The starting design is a minibinder, a small helical protein, posed against a nitroreductase from Mycolicibacterium arabiense. Structures and outcomes alike are computed, not measured: each verdict on binding comes from how a structure prediction model rated the interface, so whether any of these proteins really binds is unknown.

Target sequence: MKETGAQSKASPAGVDLTVLPDEGWIYAQNQELEKLNCSGTTDSLALTVDGEEKQVIVVTVRGAKTGQPRRIPLMRVEHNGHYAAVASKGGYATPPAWYHNFKANPAVQLQDGMTIGNFMAREIVGEERSLWWGRAVQAFGPYEDYAEKAARQIPVFVLEPAD
Starting binder sequence: QKTPPQRIMDLIVELMQFPSISIEKLKMIEGLEGEGVEEFSPEIQKMLKELAELAEKEGYKPIHIMILMNSL

Predicted structure:
Amino acid sequence: MKETGAQSKASPAGVDLTVLPDEGWIYAQNQELEKLNCSGTTDSLALTVDGEEKQVIVVTVRGAKTGQPRRIPLMRVEHNGHYAAVASKGGYATPPAWYHNFKANPAVQLQDGMTIGNFMAREIVGEERSLWWGRAVQAFGPYEDYAEKAARQIPVFVLEPAD
Amino acid sequence: QKTPPQRIMDLIVELMQFPSISIEKLKMIEGLEGEGVEEFSPEIQKMLKELAELAEKEGYKPIHIMILMNSL
Repeated sequence: MKETGAQSKASPAGVDLTVLPDEGWIYAQNQELEKLNCSGTTDSLALTVDGEEKQVIVVTVRGAKTGQPRRIPLMRVEHNGHYAAVASKGGYATPPAWYHNFKANPAVQLQDGMTIGNFMAREIVGEERSLWWGRAVQAFGPYEDYAEKAARQIPVFVLEPAD
Repeated sequence: QKTPPQRIMDLIVELMQFPSISIEKLKMIEGLEGEGVEEFSPEIQKMLKELAELAEKEGYKPIHIMILMNSL
């Protein structure tokens, strides 16, 4: 019954994660996300950037093409229980792949600390975008540099609690 | 002069500009055994090695690199 495990993604035999840290840095990233599921908190994902601790959220969204759940860890940009997700890709001309997932499947689950909730992702424009952009820059200053380099306006989503 | 975290972020942004780099391809390498960094050009391999060395020195775990890739 060689096909009984067909639900898994393709498993190329002999994949070797040997060139970067012995555990493979991307392999280790997935293991840290699995530990998060077991630990129940995103607090352990915090990182320090130039002496400032940055908090992280994890958004679960269905893939636009596959329909499969994708867990996307993001820098936390929060105000009054609403969140922003900035589709910057460093100012690169095309947005990150998760942008398309939010457009196709805006009903998402979001974890902040130990709290998990249902949210709706909505791409914002105009004055609402300007307000949230300011909050994003306060949370993560490099966004200003990326905006200057971008040939396009960087998309911003607000994630609002779903009733 | 750029701090190590600033250099890490620059490397991530630069890596994301290469057509051969995608989050899905990097995740496939991560979750698959044997298909490694050797599929990338020598230029990309050098950048990934520098990124890994800087991240270790700064105490950035692999998950922190994924967070930056998604957020930058």

How does it sit? Mostly through its first and last helices. From the first, the binder's Met9 rests on the target's Phe140 and Pro142, and Val13 on Gly90 and Tyr146. Just before that helix, Thr3 hydrogen-bonds to Asp50. The last helix runs over a greasy patch: Ile63 meets Glu32, Leu33 and Leu45, while Ile67 meets Val56, Pro73 and Met75. The chain ends at Leu72, beside Phe140 and Tyr146. The middle helices mostly face away from the target. Each candidate below is compared with the parent sequence, meaning the best design so far, which at first is this one.

## Valine in place of Pro5

Problem: Pro5, in the binder's first helix, lies against the target's Val49. Imagine a binder that differs from the parent sequence only by valine here. How would its affinity compare?

Solution: It is predicted to be roughly unchanged, so the parent sequence stays. Val5 still rests on Val49, although the overall pose shifts. Probably one small nonpolar side chain simply does the work of another.

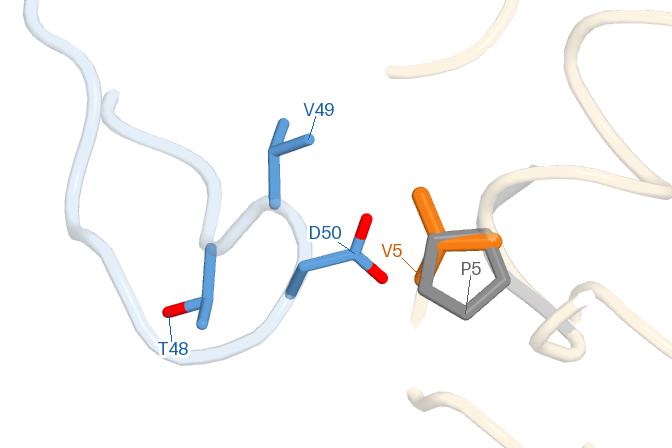
Valine in place of Pro5, near the target's Thr48, Val49 and Asp50, with the old side chain gray, the new one orange and the target blue. The close-ups each come from a single predicted structure, whose polar contacts are dashed; the discussion ignores those that don't recur across predictions.

## Phenylalanine in place of His64

Problem: His64, in the last helix, hydrogen-bonds through its side chain to the backbone of the target's Leu45 and Ala46, and sits against Leu47. True or false: with phenylalanine here, the candidate no longer binds as well as the parent sequence?

Solution: True, by prediction, and the drop is large; the mutation is dropped. Phe64 touches Leu45 but makes neither hydrogen bond, and Tyr60 loses its contact with Leu47. The likely reason is that phenylalanine's side chain cannot hydrogen-bond to that exposed backbone.

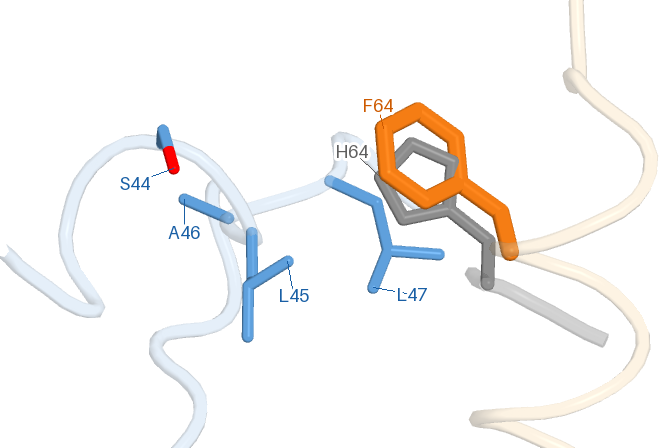
Phenylalanine in place of His64, near the target's Ser44, Leu45, Ala46 and Leu47.

## Valine in place of Glu30

Problem: Glu30, in the third helix, has no lasting contact with the target. How does exchanging its charge for valine's greasy side chain change affinity?

Solution: The model expects almost no change, and the parent sequence is kept. Val30 finds no steady contact either, though the pose shifts. A side chain that meets nothing probably has little to give or lose.

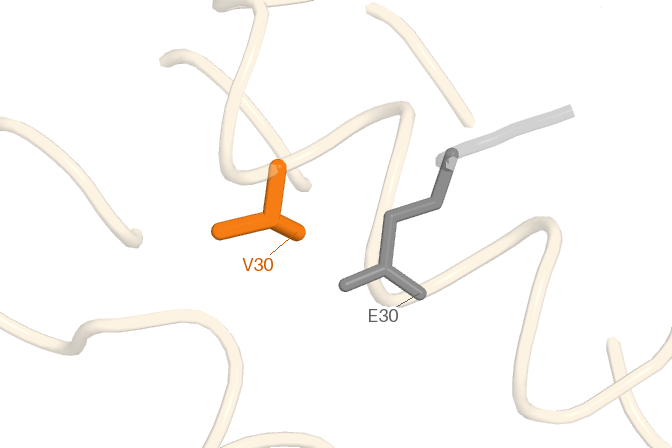
Valine in place of Glu30, with the old binder laid onto the new pose and no target residue close enough to be drawn.

## Glutamine in place of Met16, tyrosine in place of Glu30

Problem: Met16, in the first helix, lies against the target's Lys89, while Glu30 again touches nothing steadily. We would like to know whether this double candidate should be considered a downgrade.

Solution: No; it is essentially a lateral move in the predictions, and the parent sequence stands. Gln16 keeps only a faint contact with Lys89, and Tyr30 reaches no target residue. Met16's contact was probably worth little, though a pair of mutations cannot settle that.

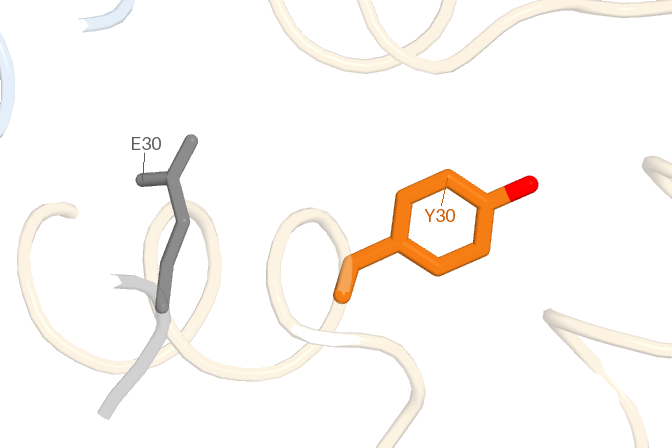
Tyrosine in place of Glu30, with the old binder laid onto the new pose and no target residue close enough to be drawn.

## Phenylalanine in place of Leu32, tyrosine in place of Leu72

Problem: Leu32, in the third helix, has no steady target contact. Leu72, at the chain's end, has many: its side chain rests on the target's Phe140 and Tyr146, and its backbone hydrogen-bonds with Ser88, Lys89 and Gly90. Does the pair leave the binder better or worse?

Solution: Much worse, the model predicts, so neither mutation is kept. It cannot place this candidate with confidence, so there are no new contacts to read. Tyrosine may be too bulky for leucine's place, but the pair alone cannot say which mutation does the harm.

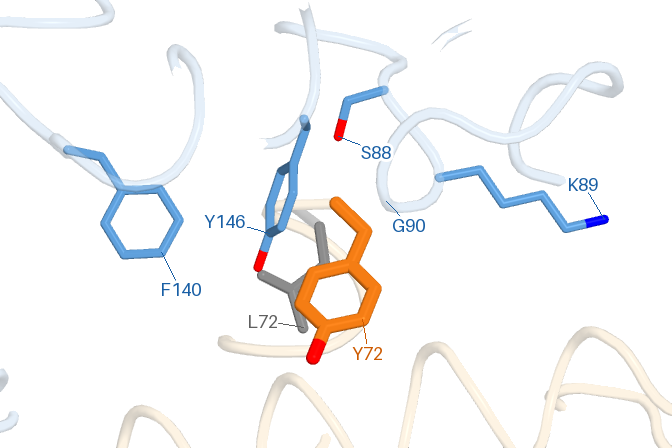
Tyrosine in place of Leu72, near the target's Ser88, Lys89, Gly90, Phe140 and Tyr146.

## Asparagine in place of Glu35

Problem: Glu35 sits in a loop after the third helix, without a steady target contact. Is the asparagine candidate a weaker or stronger partner for the target?

Solution: Apparently neither; predicted binding is about equal, and the parent sequence is unchanged. The pose shifts, but Asn35 makes no steady contact. Removing a charge here probably matters little because no target residue is there to feel it closely.

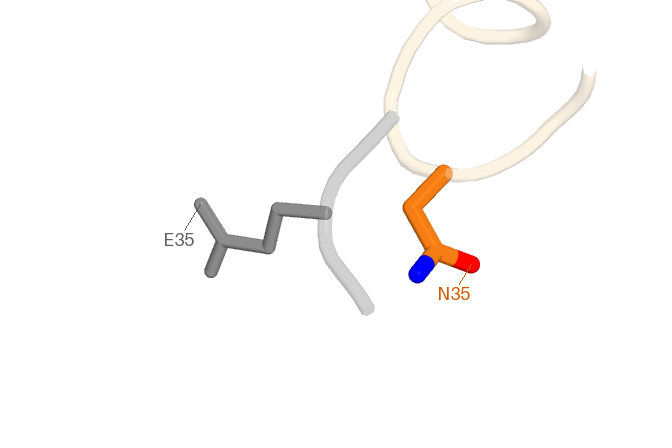
Asparagine in place of Glu35, with the old binder laid onto the new pose and no target residue close enough to be drawn.

## Glutamate in place of Pro62

Problem: Pro62, at the beginning of the last helix, lies against the target's Ala28. Imagine glutamate there and nothing else changed. How would affinity compare?

Solution: Far lower, by prediction, and the mutation is not carried forward. The model finds no trustworthy placement, so the new contacts are unknown. A plausible reason is that a charged side chain is a poor substitute for a nonpolar one against alanine.

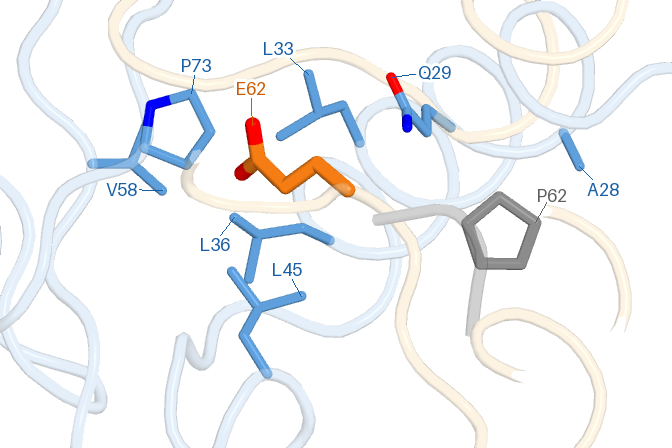
Glutamate in place of Pro62, laid onto the earlier design's pose, near the target's Ala28, Gln29, Leu33, Leu36, Leu45, Val58 and Pro73.

## Glutamine in place of Leu48, arginine in place of Leu72

Problem: Leu48, in the fourth helix, has no steady target contact; Leu72 has the packing and backbone bonds already described. True or false: with both mutations, the candidate binds less well than the parent sequence?

Solution: True, the model says, and by a wide margin; the parent sequence remains. Again no confident placement emerges. Arginine's charge may suit the spot beside Phe140 and Tyr146 badly, but glutamine at 48 could share the blame.

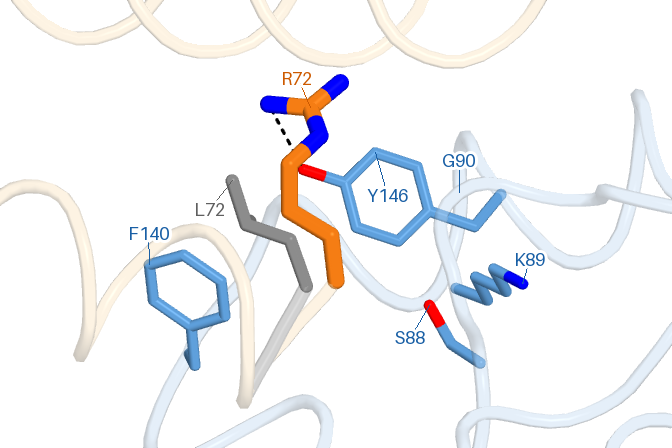
Arginine in place of Leu72, near the target's Ser88, Lys89, Gly90, Phe140 and Tyr146.

## Isoleucine in place of Leu48

Problem: Now position 48 is changed alone, and gently. How does isoleucine in place of Leu48, which has no steady target contact, alter affinity?

Solution: It probably leaves it unchanged, so the parent sequence stays. Ile48 does not touch the target steadily either. Elsewhere, Glu24 now meets the target's Trp25 and Ile63 meets Leu36, yet the prediction does not improve. Swapping similar greasy residues away from the interface is probably neutral.

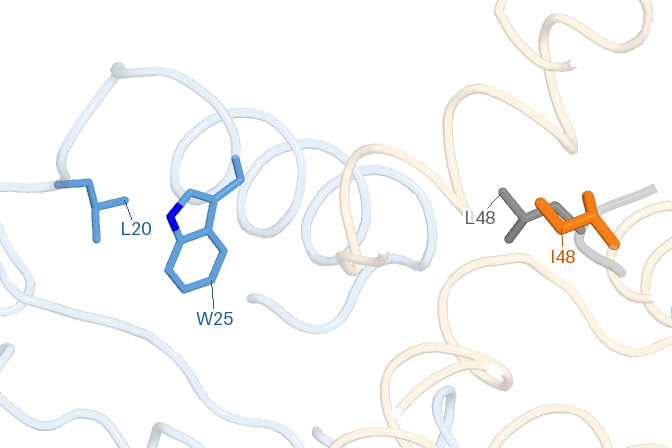
Isoleucine in place of Leu48, with the target's Leu20 and Trp25 drawn.

## Glutamine in place of Leu72

Problem: Here Leu72 is changed by itself, to a polar, uncharged side chain. Should this candidate be considered a downgrade from the parent sequence?

Solution: Yes, a severe one in the computed ranking, and the mutation is discarded. No confident pose is available for comparison. With nothing else altered, the loss belongs to position 72, probably because a polar side chain replaces a greasy one beside Phe140 and Tyr146.

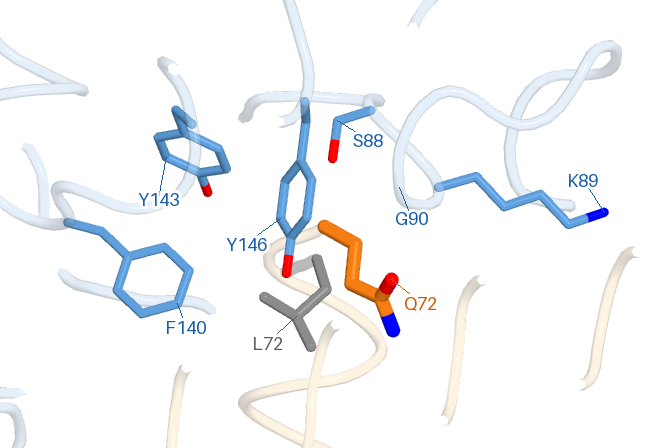
Glutamine in place of Leu72, near the target's Ser88, Lys89, Gly90, Phe140, Tyr143 and Tyr146.

## Tyrosine in place of Ile63 and of Ile67

Problem: In the last helix, Ile63 rests on the target's Glu32, Leu33 and Leu45, and Ile67 on Val56, Pro73 and Met75. With tyrosine at both positions, does the binder do better or worse?

Solution: Worse, according to the model, and the isoleucines stay. Tyr67 gains contacts with Leu47 and Leu74, but Tyr63 keeps only Leu45, and the pose shifts. The larger rings probably fit this close packing less well; which one costs more is not resolved.

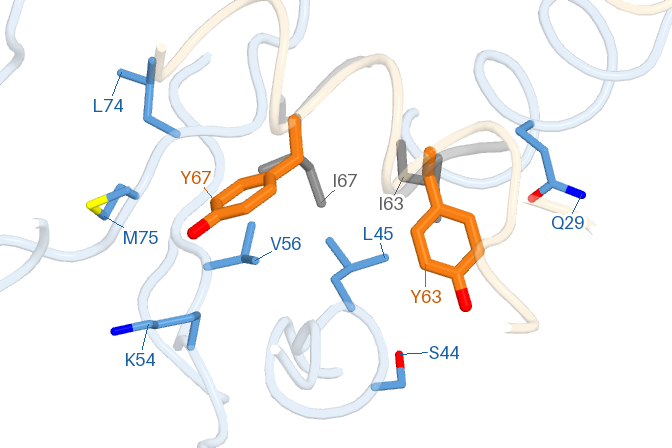
Tyrosine in place of Ile67 and Ile63, near the target's Gln29, Ser44, Leu45, Lys54, Val56, Leu74 and Met75.

## Glutamine in place of Leu32, leucine in place of Glu35

Problem: Neither Leu32 nor Glu35 has a steady target contact. One mutation adds polarity and the other adds grease. Is the candidate a weaker or stronger partner?

Solution: Neither, it appears; predicted affinity is about level, and the parent sequence is retained. The pose shifts, but Gln32 and Leu35 still make no steady contact, which probably explains the indifference.

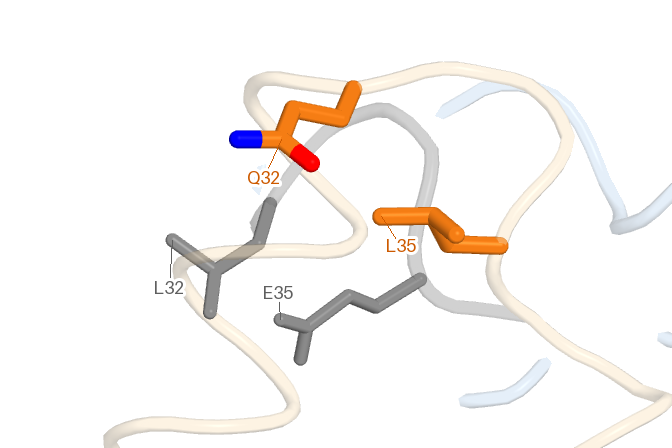
Glutamine in place of Leu32 and leucine in place of Glu35, with the old binder laid onto the new pose and no target residue close enough to be drawn.

## Leucine in place of His64, methionine in place of Asn70

Problem: His64 hydrogen-bonds to the backbone of Leu45 and Ala46. Asn70 touches the target's Ile72 and Trp98, its side chain hydrogen-bonds to the backbone of Pro73, and its own backbone bonds to Trp98. Imagine both replaced by greasy residues. How would affinity compare?

Solution: Much lower, the model expects, so both originals stay. It offers no confident pose. Neither new side chain can hydrogen-bond as the old ones did, which is a likely cause, though the shares are not separated.

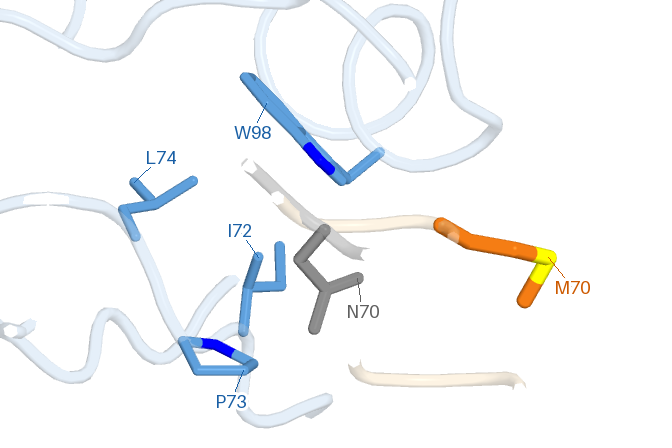
Methionine in place of Asn70, near the target's Ile72, Pro73, Leu74 and Trp98.

## Glutamate in place of Leu68, aspartate in place of Met69

Problem: Leu68 lies against the target's Leu47, while its neighbour Met69 has no steady contact. True or false: with two acids here, the binder holds the target less well?

Solution: True in the predictions, and heavily so; the parent sequence is untouched. The pose is not confident. Placing a charge against Leu47 is a likely problem, but the two mutations are never tested apart.

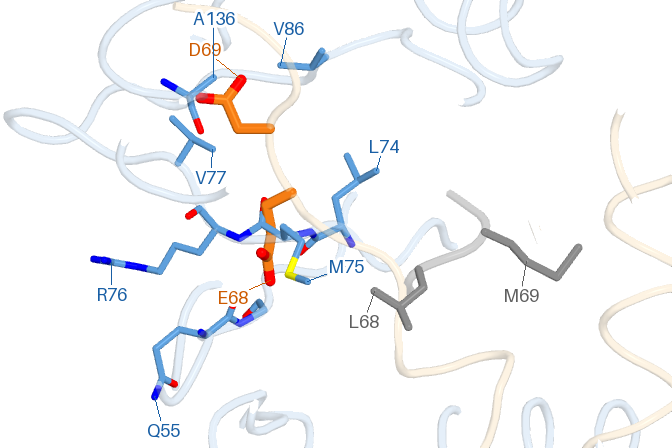
Glutamate in place of Leu68 and aspartate in place of Met69, laid onto the earlier design's pose, near the target's Gln55, Val56, Leu74, Met75, Arg76, Val77, Val86 and Ala136.

## Arginine in place of Glu33

Problem: Glu33, in the third helix, has no steady target contact. How does reversing its charge with arginine change affinity?

Solution: It probably raises it, and the mutation is carried forward: Arg33 joins the parent sequence. It forms a salt bridge with the target's Glu32. The pose also shifts, bringing Lys25 and Met66 against Trp25 and Pro62 against Glu32. Opposite charges attracting is the likeliest reason.

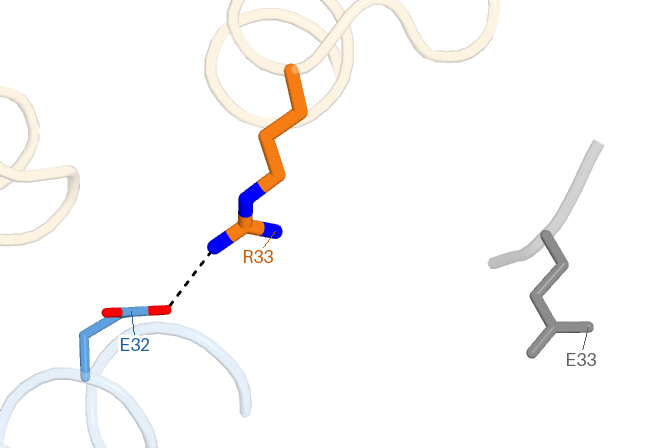
Arginine in place of Glu33, with the old binder laid onto the new pose, near the target's Glu32.

## Lysine in place of Ile23, glutamate in place of Leu26

Problem: With Arg33 in place, Ile23 has no steady target contact, and Leu26, in the third helix, rests on the target's Gly24. Should this double candidate be considered a downgrade?

Solution: No, an upgrade by prediction, and both mutations are kept. Glu26 touches Gly24 and Trp25, and its side chain hydrogen-bonds to Trp25's backbone, a bond leucine could not make. That probably helps, but Lys23, still without a steady contact, cannot be ruled in or out.

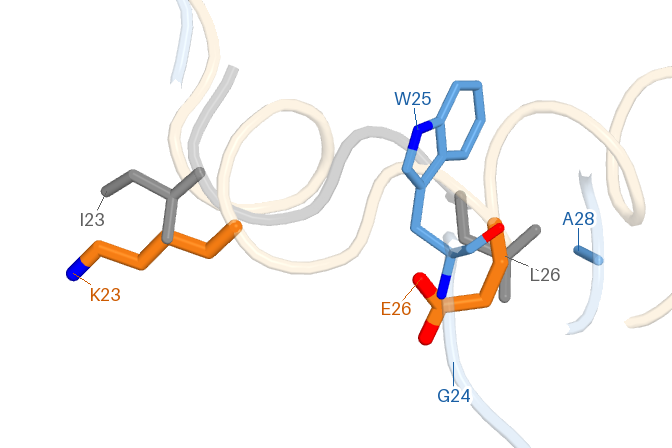
Glutamate in place of Leu26 and lysine in place of Ile23, near the target's Gly24, Trp25 and Ala28.

## Methionine in place of Gln17, leucine in place of Tyr60

Problem: The parent sequence now carries Lys23, Glu26 and Arg33. In it, Gln17 lies against the target's Tyr92, and Tyr60 touches Leu47 and Thr48 while its side chain hydrogen-bonds to Thr48's backbone. Do the two mutations leave binding better or worse?

Solution: Worse, the model predicts, and they are not kept. Met17 still meets Tyr92, but Leu60 keeps only Leu47. The missing hydrogen bond to Thr48 is the likelier reason, without being proven.

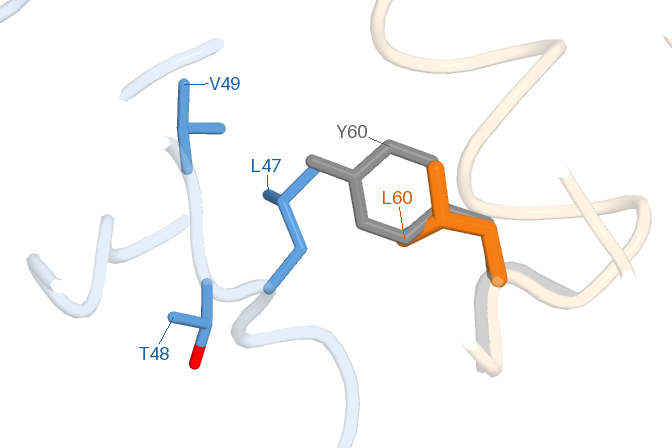
Leucine in place of Tyr60, near the target's Leu47, Thr48 and Val49.

## Tyrosine in place of His64

Problem: His64 still hydrogen-bonds to the backbone of Leu45 and Ala46 and rests on Leu47. Tyrosine is aromatic and can hydrogen-bond too. Is it a weaker or stronger partner?

Solution: Weaker, it appears, and by a large predicted margin, so His64 stays. Tyr64 touches Leu45 and Leu47 and keeps the bond to Ala46, but not the one to Leu45. That loss may contribute, yet the surviving contacts do not fully explain so large a fall.

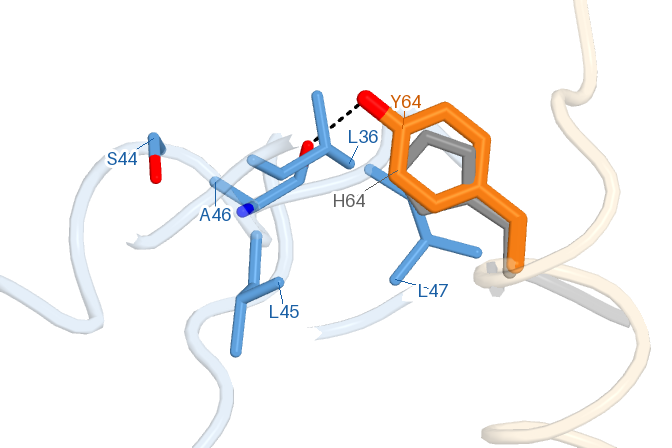
Tyrosine in place of His64, near the target's Leu36, Ser44, Leu45, Ala46 and Leu47.

## Where the design ends up

The best design is the starting binder with lysine at 23, glutamate at 26 and arginine at 33. It is predicted to bind far better than the start, through a confidently modelled interface.

Final binder sequence: QKTPPQRIMDLIVELMQFPSISKEKEKMIEGLRGEGVEEFSPEIQKMLKELAELAEKEGYKPIHIMILMNSL

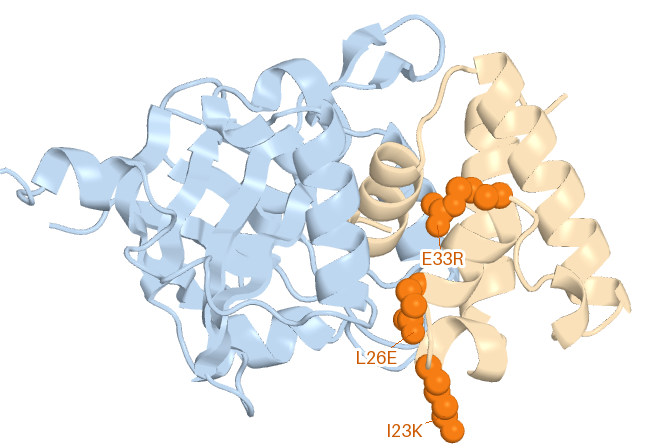
The whole final complex, with the target pale blue, the binder pale orange and the side chains that differ from the start shown as orange spheres.

What does this target want from a binder? The predictions favor a last helix that stays mostly greasy but keeps its hydrogen bonds. Position 72 favors leucine beside Phe140 and Tyr146; glutamine alone fails there, and the tyrosine and arginine candidates agree, though each carries a second mutation. Position 64 favors histidine, whose side chain reaches the backbone of both Leu45 and Ala46; phenylalanine and tyrosine each fall far short. Position 62 favors proline over a charged glutamate.

Other lessons are softer because mutations came in pairs. Isoleucine looks preferable to tyrosine at 63 and 67, acids look unwelcome around 68 and 69, and Tyr60 and Asn70 seem worth keeping for their hydrogen bonds.

The third helix offers room to gain at the target's edge, around Trp25 and Glu32. Arginine at 33 is favored opposite Glu32, and glutamate at 26 looks useful beside Trp25, with lysine at 23 as its untested companion. By contrast, the mutations tried at 30, 35 and 48 that leave the interface intact change little. The predictions therefore favor guarding the last helix, adding charge or polarity only where the target can answer it, and avoiding charge or extra bulk where the packing is greasy.